Fitting an antibody Fv to the DNA repair protein Vsr

A tryptophan on a strand of Vsr, a DNA mismatch repair protein from Actinomycetes, marked a site where aromatic loop residues lay alongside helices rich in arginine. An antibody Fv was edited against this surface. All the structures and outcomes described here came from computational prediction, and none from experiment.

Target sequence: MQANRSRDTKPELALRRAVHARGLRYRVATRPLPALRRTADLVFPRQKVAVFLDGCFWHGCPEHHTKAARNSEYWKAKVRRNRERDVDTTERLTGEGWVVIRFWEHEDPLAAALIVERAVKDRNASR

Starting Fv: VH: EVQLVESGGGLIQPGGSLRLSCAASGLNVSNSKMSWVRQAPGKGLEWVSVIYTGSVTFYADSVKGRFTISRDNSKNTLYLQMNSLRAEDTAVYYCARIQRGLPSWGQGTLVTVSS VL: DIQMTQSPSSLSASVGDRVTITCQASQDIYFRVNWYQQKPGKAPKLLIYDTFLDATGVPSRFSGSGSGTDFTFTISSLQPEDIATYYCQQDAQIIPTFGQGTRLEIK

This is the structural model for those sequences.
């Protein structure tokens, strides 16, 4: 089962704080393309930068992974479906001129925020 | 479909410099997480450097201060500038997009550092 | 950086044998392990990603399992064309790292 990507999760808050600390203004939990029912965690509409924070469907609980292992084909199918959807989302957004940045929820939010800041500033400079 | 073609390898003396190039087609270097990965003769794969969107770069400790990853978006080309080369830098250098289930690798270019 | 330790460093097996290669990470990497096959003179080819997902076109005899720090790659019935070196690679952090490789030979 993919991790719940509702607003205000600990990893989401950490990334938002790190990006905010670098002086960037963004929209949260927004569809980069209104007609595409795919929500990005951070959106910079003018720069066309979309940031996704991807949950590890096993995240935050190593002790609970043993139950999923007993049903491995079910979990394999869920993980494959989520990965395919993420690839499709990236391809569709990129095709519409968006820069798509994806991080795992367990990645360092300070390093992630640096990457986001540079991407946004590059889009401003290239016009 | 995706093609990555490395060039610029060759024989060089210790202390010398080389610039590797990776011409890409089927992907946009400016929007991709691009890496250099090397493999010394008879040895395993060693990550060297990565460049992200926004030109944020990271390097392996063994090459920091000597190697610089960069790209030219107008030519859709990735570069690795290698300075102060050492014998232990001898390897095949691969250009790669190491990305979540969709990796693309070039065929590699050989760099030999010997006197 | 996350260290990836593969075992064994080499092995020899017969066609039809079940082959198992293990990889241990120096810290929790969840399910973020990829497995590559590399034949002499060729670039690495992805076989398995996210521990157990098959890359496109990969034969069903290749599989992966594990979680946390301990991961296993399995060839259920070894074929002659599986002579290669196999690498695990973590995708849990911004800086990826590889295991040292396992050279597989056919008896």
């Amino acid at each position: 089962m993919q991790a719940n990507r509702s607003r205000d999760t600990k990893p989401e808050l950490a990334l938002r704080r790190a990006v905010h600390a670098r002086g960037l203004r963004y929209r949260v939990a927004t569809r980069p393309l209104p007609a595409l029912r795919r929500t990005a965690d951070l959106v910079f509409p003018r720069q066309k930068v979309a940031v996704f924070l991807d949950g590890c469907f096993w995240h935050g609980c190593p002790e609970h992974h043993t139950k999923a292992a007993r049903n491995s084909e079910y979990w394999k199918a869920k993980v494959r479906r989520n990965r395919e959807r993420d690839v499709d989302t990236t391809e569709r957004l990129t095709g519409e001129g968006w820069v798509v940045i994806r991080f795992w929820e367990h990645e360092d939010p300070l390093a992630a925020a640096l990457i986001v800041e540079r991407a946004v500033k590059d889009r401003n400079a290239s016009r | 479909e995706v093609q990555l073609v490395e060039s610029g390898g060759g024989l060089i003396q210790p202390g010398g410099s080389l610039r590797l190039s990776c011409a890409a087609s089927g992907l946009n270097v400016s929007n991709s997480k691009m890496s250099w990965v090397r493999q010394a003769p008879g040895k395993g794969l060693e990550w060297v450097s990565v460049i992200y969107t926004g030109s944020v770069t990271f390097y392996a400790d063994s090459v920091k201060g000597r190697f610089t990853i960069s790209r030219d978006n107008s030519k859709n080309t990735l570069y690795l500038q290698m300075n102060s080369l050492r014998a232990e830098d001898t390897a095949v250098y691969y250009c790669a997009r190491i990305q979540r289930g969709l990796p693309s690798w070039g065929q590699g270019t050989l760099v030999t550092v010997s006197s | 950086d996350i260290q990836m330790t593969q075992s064994p460093s080499s092995l020899s097996a017969s066609v039809g044998d079940r082959v198992t290669i293990t990889c241990q990470a120096s810290q929790d990497i969840y399910f973020r392990v990829n497995w590559y096959q590399q034949k002499p003179g060729k670039a690495p080819k992805l076989l398995i990603y996210d521990t157990f997902l098959d890359a496109t076109g990969v034969p069903s005899r290749f599989s992966g399992s594990g979680s946390g720090t301990d991961f296993t790659f399995t060839i259920s019935s070894l074929q002659p064309e599986d002579i290669a070196t196999y690498y695990c690679q973590q995708d849990a952090q911004i800086i990826p790292t590889f295991g040292q490789g396992t050279r597989l030979e056919i008896k």

Residues are numbered sequentially along each chain, not by an antibody scheme. Binder residues carry VH or VL, and the others belong to the target. Each step was made on the parent, the best design up to that point, and compared with it.

The first step put glutamine in place of VL Asp28, a CDR-L1 residue with no steady contact with the target. The edit was predicted to render the binder neither more nor less potent. Glutamine found no lasting partner either, so the lost charge probably mattered little. The parent was kept.

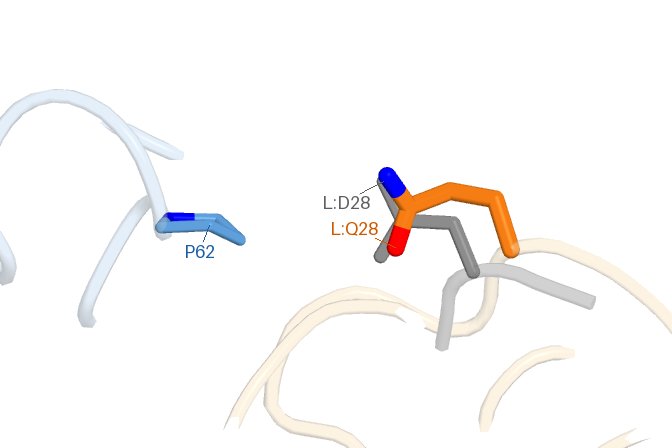
Glutamine in place of VL Asp28 near target Pro62, with the old side chain gray, the new one orange and the target blue. Throughout, dashed lines are the polar contacts of just the one model drawn; the text counts only contacts that most of the models share.

The next step combined glycine in place of VH Tyr52 with alanine in place of VL Ile94. The tyrosine, in CDR-H2, had packed against target Ile115, and the isoleucine, in CDR-L3, against Ala111. The binder was now predicted to bind far less readily, and both edits were dropped. The variant could not be placed reliably on the target. Trimming these side chains plausibly removed hydrophobic packing, but the loss could not be assigned to either alone.

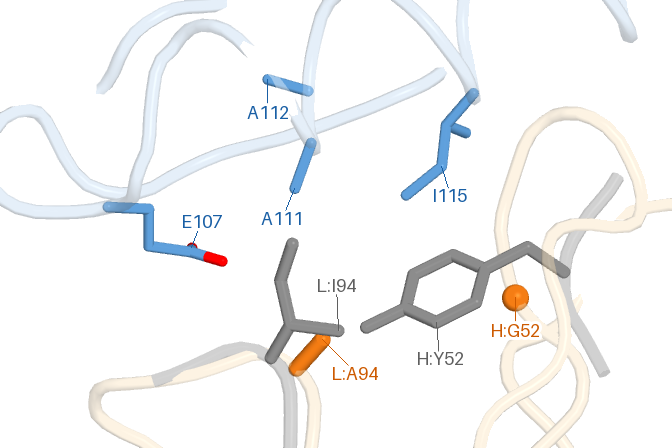
Glycine in place of VH Tyr52 and alanine in place of VL Ile94, laid onto the parent's pose near target Ala111 and Ile115.

Phenylalanine was then tried in place of VL Tyr49, a framework residue without a regular target partner. With this swap the binder ended up binding like the parent in the model, and the parent stayed. The new ring rested against Arg83, while VL Phe52 lost touch with Val79, so a small gain may have been offset nearby.

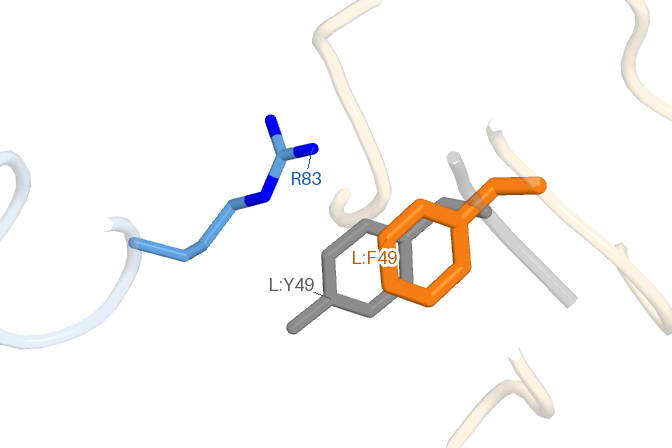
Phenylalanine in place of VL Tyr49, beside target Arg83.

Next came glutamate in place of VL Phe52, whose ring in CDR-L2 lay against Lys76 and Val79 on a target helix. This variant was predicted to underperform the parent and was set aside. Its position on the target was uncertain, leaving no new contacts to read. A nearby lysine might seem to invite an acid, but the ring probably served to cover the valine and the hydrocarbon stem of the lysine, which a carboxylate would do poorly.

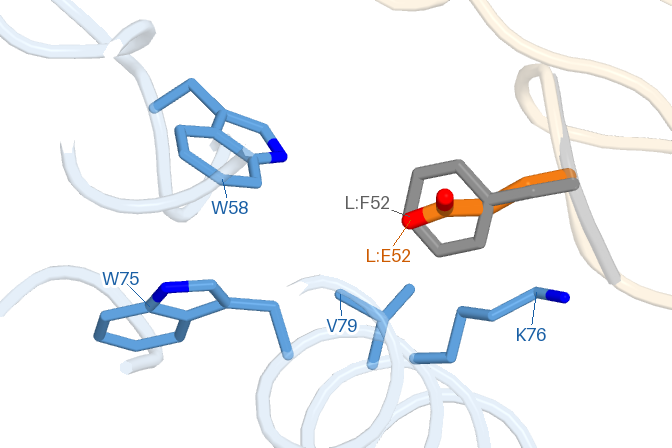
Glutamate in place of VL Phe52, laid onto the parent's pose near target Trp75, Lys76 and Val79.

The following step put threonine in place of VL Arg32 in CDR-L1. The arginine had packed on target Trp104 while holding its positive charge close to that of Arg83. The edit left predicted potency about where it was and was not adopted. Threonine still touched Trp104 and removed the pairing of like charges, but VH Arg100 now brought its own charge near Arg83. The repulsion may simply have changed hands.

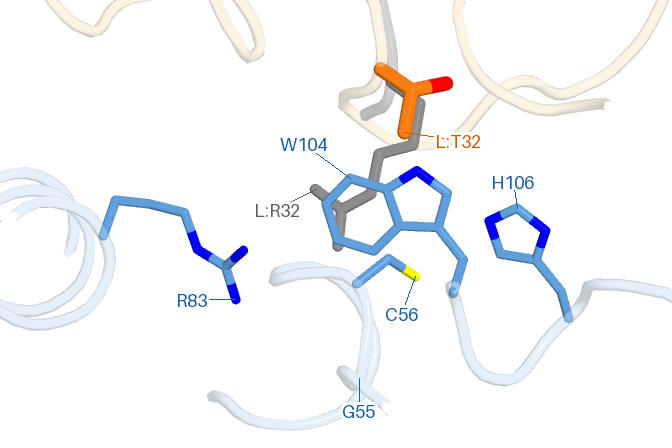
Threonine in place of VL Arg32, with target Arg83, Trp104 and His106.

Histidine in place of VL Arg32 was then paired with isoleucine in place of VH Asn31. The arginine again started against Trp104 and near Arg83, while the asparagine, in CDR-H1, only grazed Thr94 and Val99. With both edits, the binder was predicted to bind more readily, and it became the parent. Isoleucine packed on Thr94 and Val99, a fitting match for their methyl groups. Histidine, usually neutral, kept the Trp104 contact and formed a hydrogen bond to target His106, although VL Ile94 came away from Ala111. Either edit could have supplied the gain, and the threonine variant suggested that removing the arginine was not enough by itself.

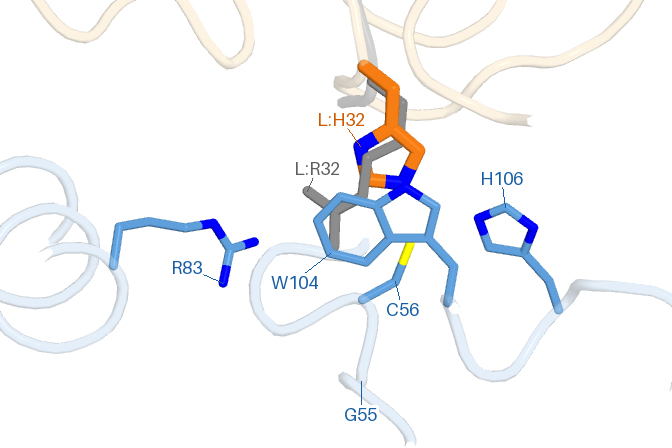
Histidine in place of VL Arg32, with target Cys56, Arg83, Trp104 and His106.

The next edit was isoleucine in place of VL Asp54, a CDR-L2 residue that in this parent formed a salt bridge with Arg80. The swap gave a stronger predicted binder and was carried forward. Isoleucine only brushed Arg80, while in another loop VL Phe31 gained contact with Cys61. The local contacts did not explain the gain. An exposed salt bridge can be worth little, since both partners must give up water, and releasing this one may have let the Fv settle differently.

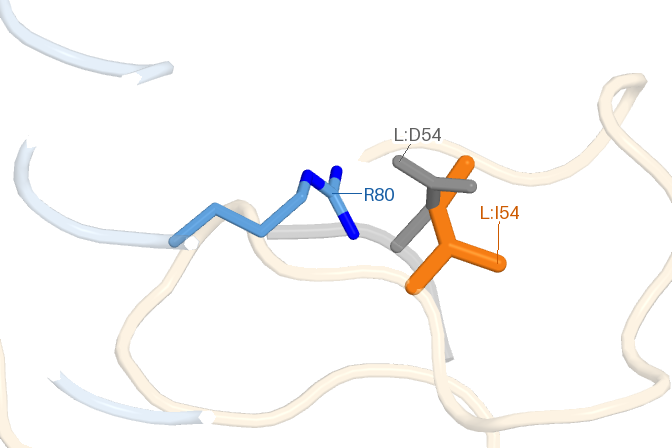
Isoleucine in place of VL Asp54, beside target Arg80.

Glycine was then put in place of VL Tyr30, whose ring in CDR-L1 packed against Cys56, Trp58 and His106. The variant fell far short of the parent in predicted binding and was discarded. Glycine made no steady contact, and the losses spread: VL Phe31 left Trp58 and Cys61, and VL His32 lost its hydrogen bond to His106. The tyrosine therefore seemed both to cover target surface and to hold its neighbors in position, although glycine's flexibility may also have loosened the loop.

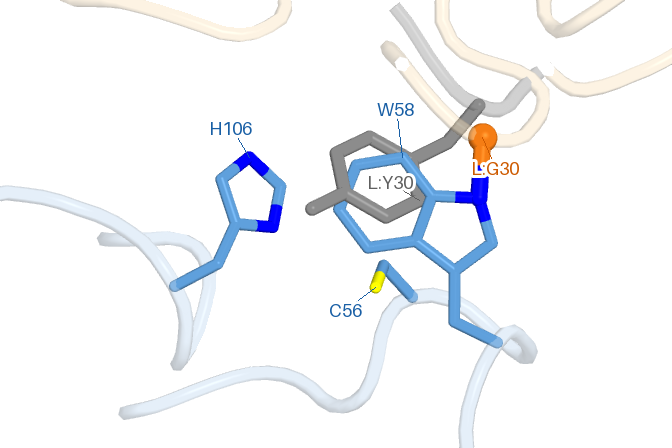
Glycine in place of VL Tyr30, with target Cys56, Trp58 and His106.

Phenylalanine in place of VL Tyr49 was tried on the current parent, where the tyrosine lightly touched Arg83. The edit rendered the binder no more and no less potent in the prediction, and it was not kept. The ring packed on Arg83 as it had earlier. In both backgrounds, the tyrosine hydroxyl appeared dispensable and its removal brought no clear benefit.

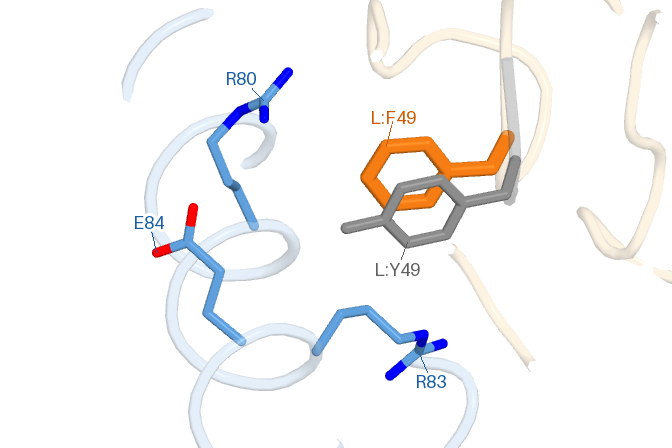
Phenylalanine in place of VL Tyr49, with target Arg80, Arg83 and Glu84.

The next step put proline in place of VH Thr53, which packed from CDR-H2 against Val99 and Ala119. The binder was now expected to bind the target more readily, and this variant became the parent. Proline kept the Val99 contact but not that with Ala119, and VL Ser67 lost contact with Trp58. Added packing thus could not account for the result. Proline restricts the backbone, so it may have steadied the loop in a suitable shape while offering a nonpolar ring to the valine.

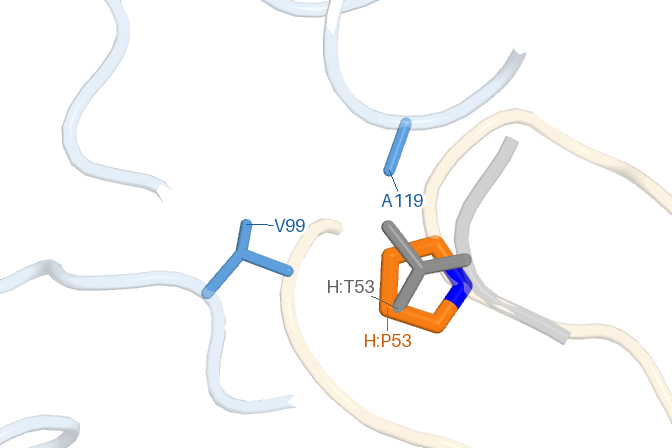
Proline in place of VH Thr53, with target Val99 and Ala119.

Asparagine followed in place of VH Ser32, a CDR-H1 residue that made no consistent target contact. After the swap, modelled binding matched that of the parent, which was retained. Asparagine also stayed clear of the target, as might be expected of a small polar exchange outside the interface. VL Ser67 regained Trp58 without evident benefit.

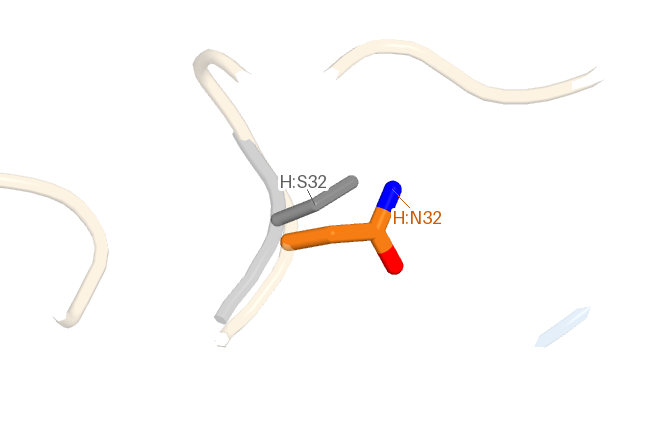
Asparagine in place of VH Ser32, with no target residue close enough to be drawn.

Arginine was then tried in place of VH Gly101, a CDR-H3 residue at the edge of contact with Val87. The variant was predicted to perform like the parent and was not taken forward. Arginine packed on Val87, VH Val56 reached Leu114 and VL Ser67 met Trp58, but VH Gln99 lost its hydrogen bond to Glu91. The position had room for a long side chain, though the gains and the loss may have cancelled.

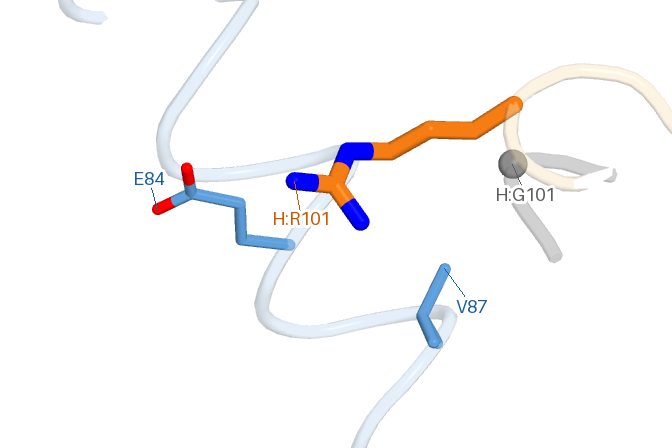
Arginine in place of VH Gly101, with target Glu84 and Val87.

Another step combined serine in place of VH Arg100 with tyrosine in place of VL Phe31. The arginine, in CDR-H3, formed a salt bridge with target Asp54 and packed on Arg102 and Trp104. The phenylalanine, in CDR-L1, lay against Trp58, Cys61 and Trp75. Together the edits rendered the binder less potent in the prediction, and neither was kept. Serine made a hydrogen bond to Arg83 in exchange for the arginine's contacts, and tyrosine packed on Cys56 and Phe57, away from both tryptophans. Either the lost salt bridge or a polar hydroxyl displacing the ring from its hydrophobic patch could have been responsible.

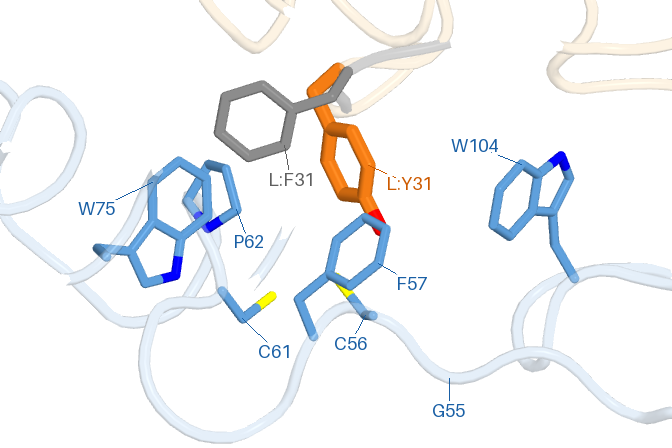
Tyrosine in place of VL Phe31, with target Cys56, Phe57, Cys61 and Trp75.

Isoleucine was put in place of VH Leu102, which packed from CDR-H3 against Glu91. The binder was predicted to bind much as before, so the parent stood. Isoleucine touched both Val87 and Glu91, and VL Ser67 again met Trp58, but the hydrogen bond from VH Gln99 to Glu91 was lost. As with arginine at the neighboring position, extra packing seemed to be traded against a polar contact.

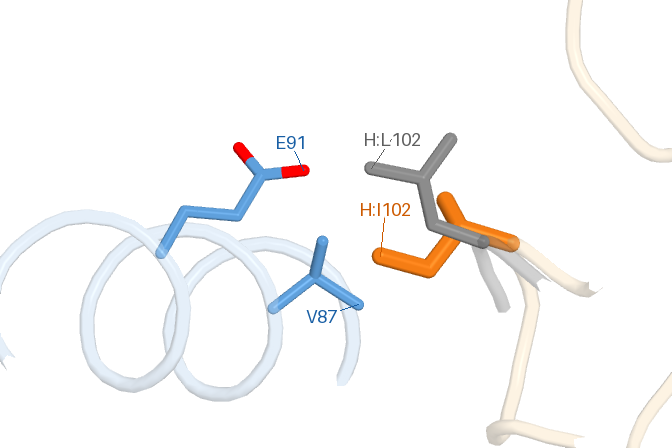
Isoleucine in place of VH Leu102, with target Val87 and Glu91.

The best design overall was the one reached with the proline edit. It carried VH Ile31, VH Pro53, VL His32 and VL Ile54, and its predicted binding was far better than that of the starting Fv, although its interface was modelled with only moderate confidence.

Final Fv: VH: EVQLVESGGGLIQPGGSLRLSCAASGLNVSISKMSWVRQAPGKGLEWVSVIYPGSVTFYADSVKGRFTISRDNSKNTLYLQMNSLRAEDTAVYYCARIQRGLPSWGQGTLVTVSS VL: DIQMTQSPSSLSASVGDRVTITCQASQDIYFHVNWYQQKPGKAPKLLIYDTFLIATGVPSRFSGSGSGTDFTFTISSLQPEDIATYYCQQDAQIIPTFGQGTRLEIK

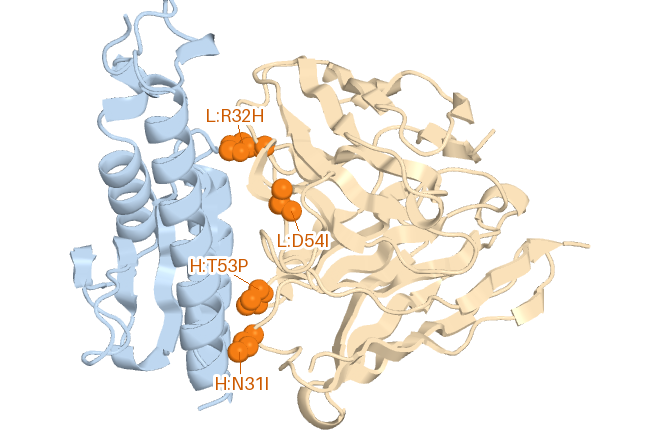
The final complex, with the target pale blue, the binder pale orange and the side chains that differ from the start as orange spheres.

The predictions favored an interface built on aromatic VL residues. The clearest cases were VL Tyr30 against Cys56, Trp58 and His106, and VL Phe52 against Trp75, Lys76 and Val79. Paired edits gave less certain support to VL Phe31 between the tryptophans and to VL His32 beside Trp104 and His106. On the VH side, the favored design offered nonpolar surface, with VH Pro53 and VH Ile31 at Val99 and VH Tyr52 at Ile115, though only the proline was tested alone.

Charges in that design had specific partners: VH Arg100 with target Asp54 and, at positions never varied, VH Arg97 with Glu91 and VL Asp50 with Arg83. Yet the basic helix did not reward every acid, since isoleucine was preferred to aspartate at VL position 54. The predictions argued against glycine at VL position 30, glutamate at VL position 52, trimming VH Tyr52 and VL Ile94 together, and replacing VH Arg100 and VL Phe31 together with serine and tyrosine.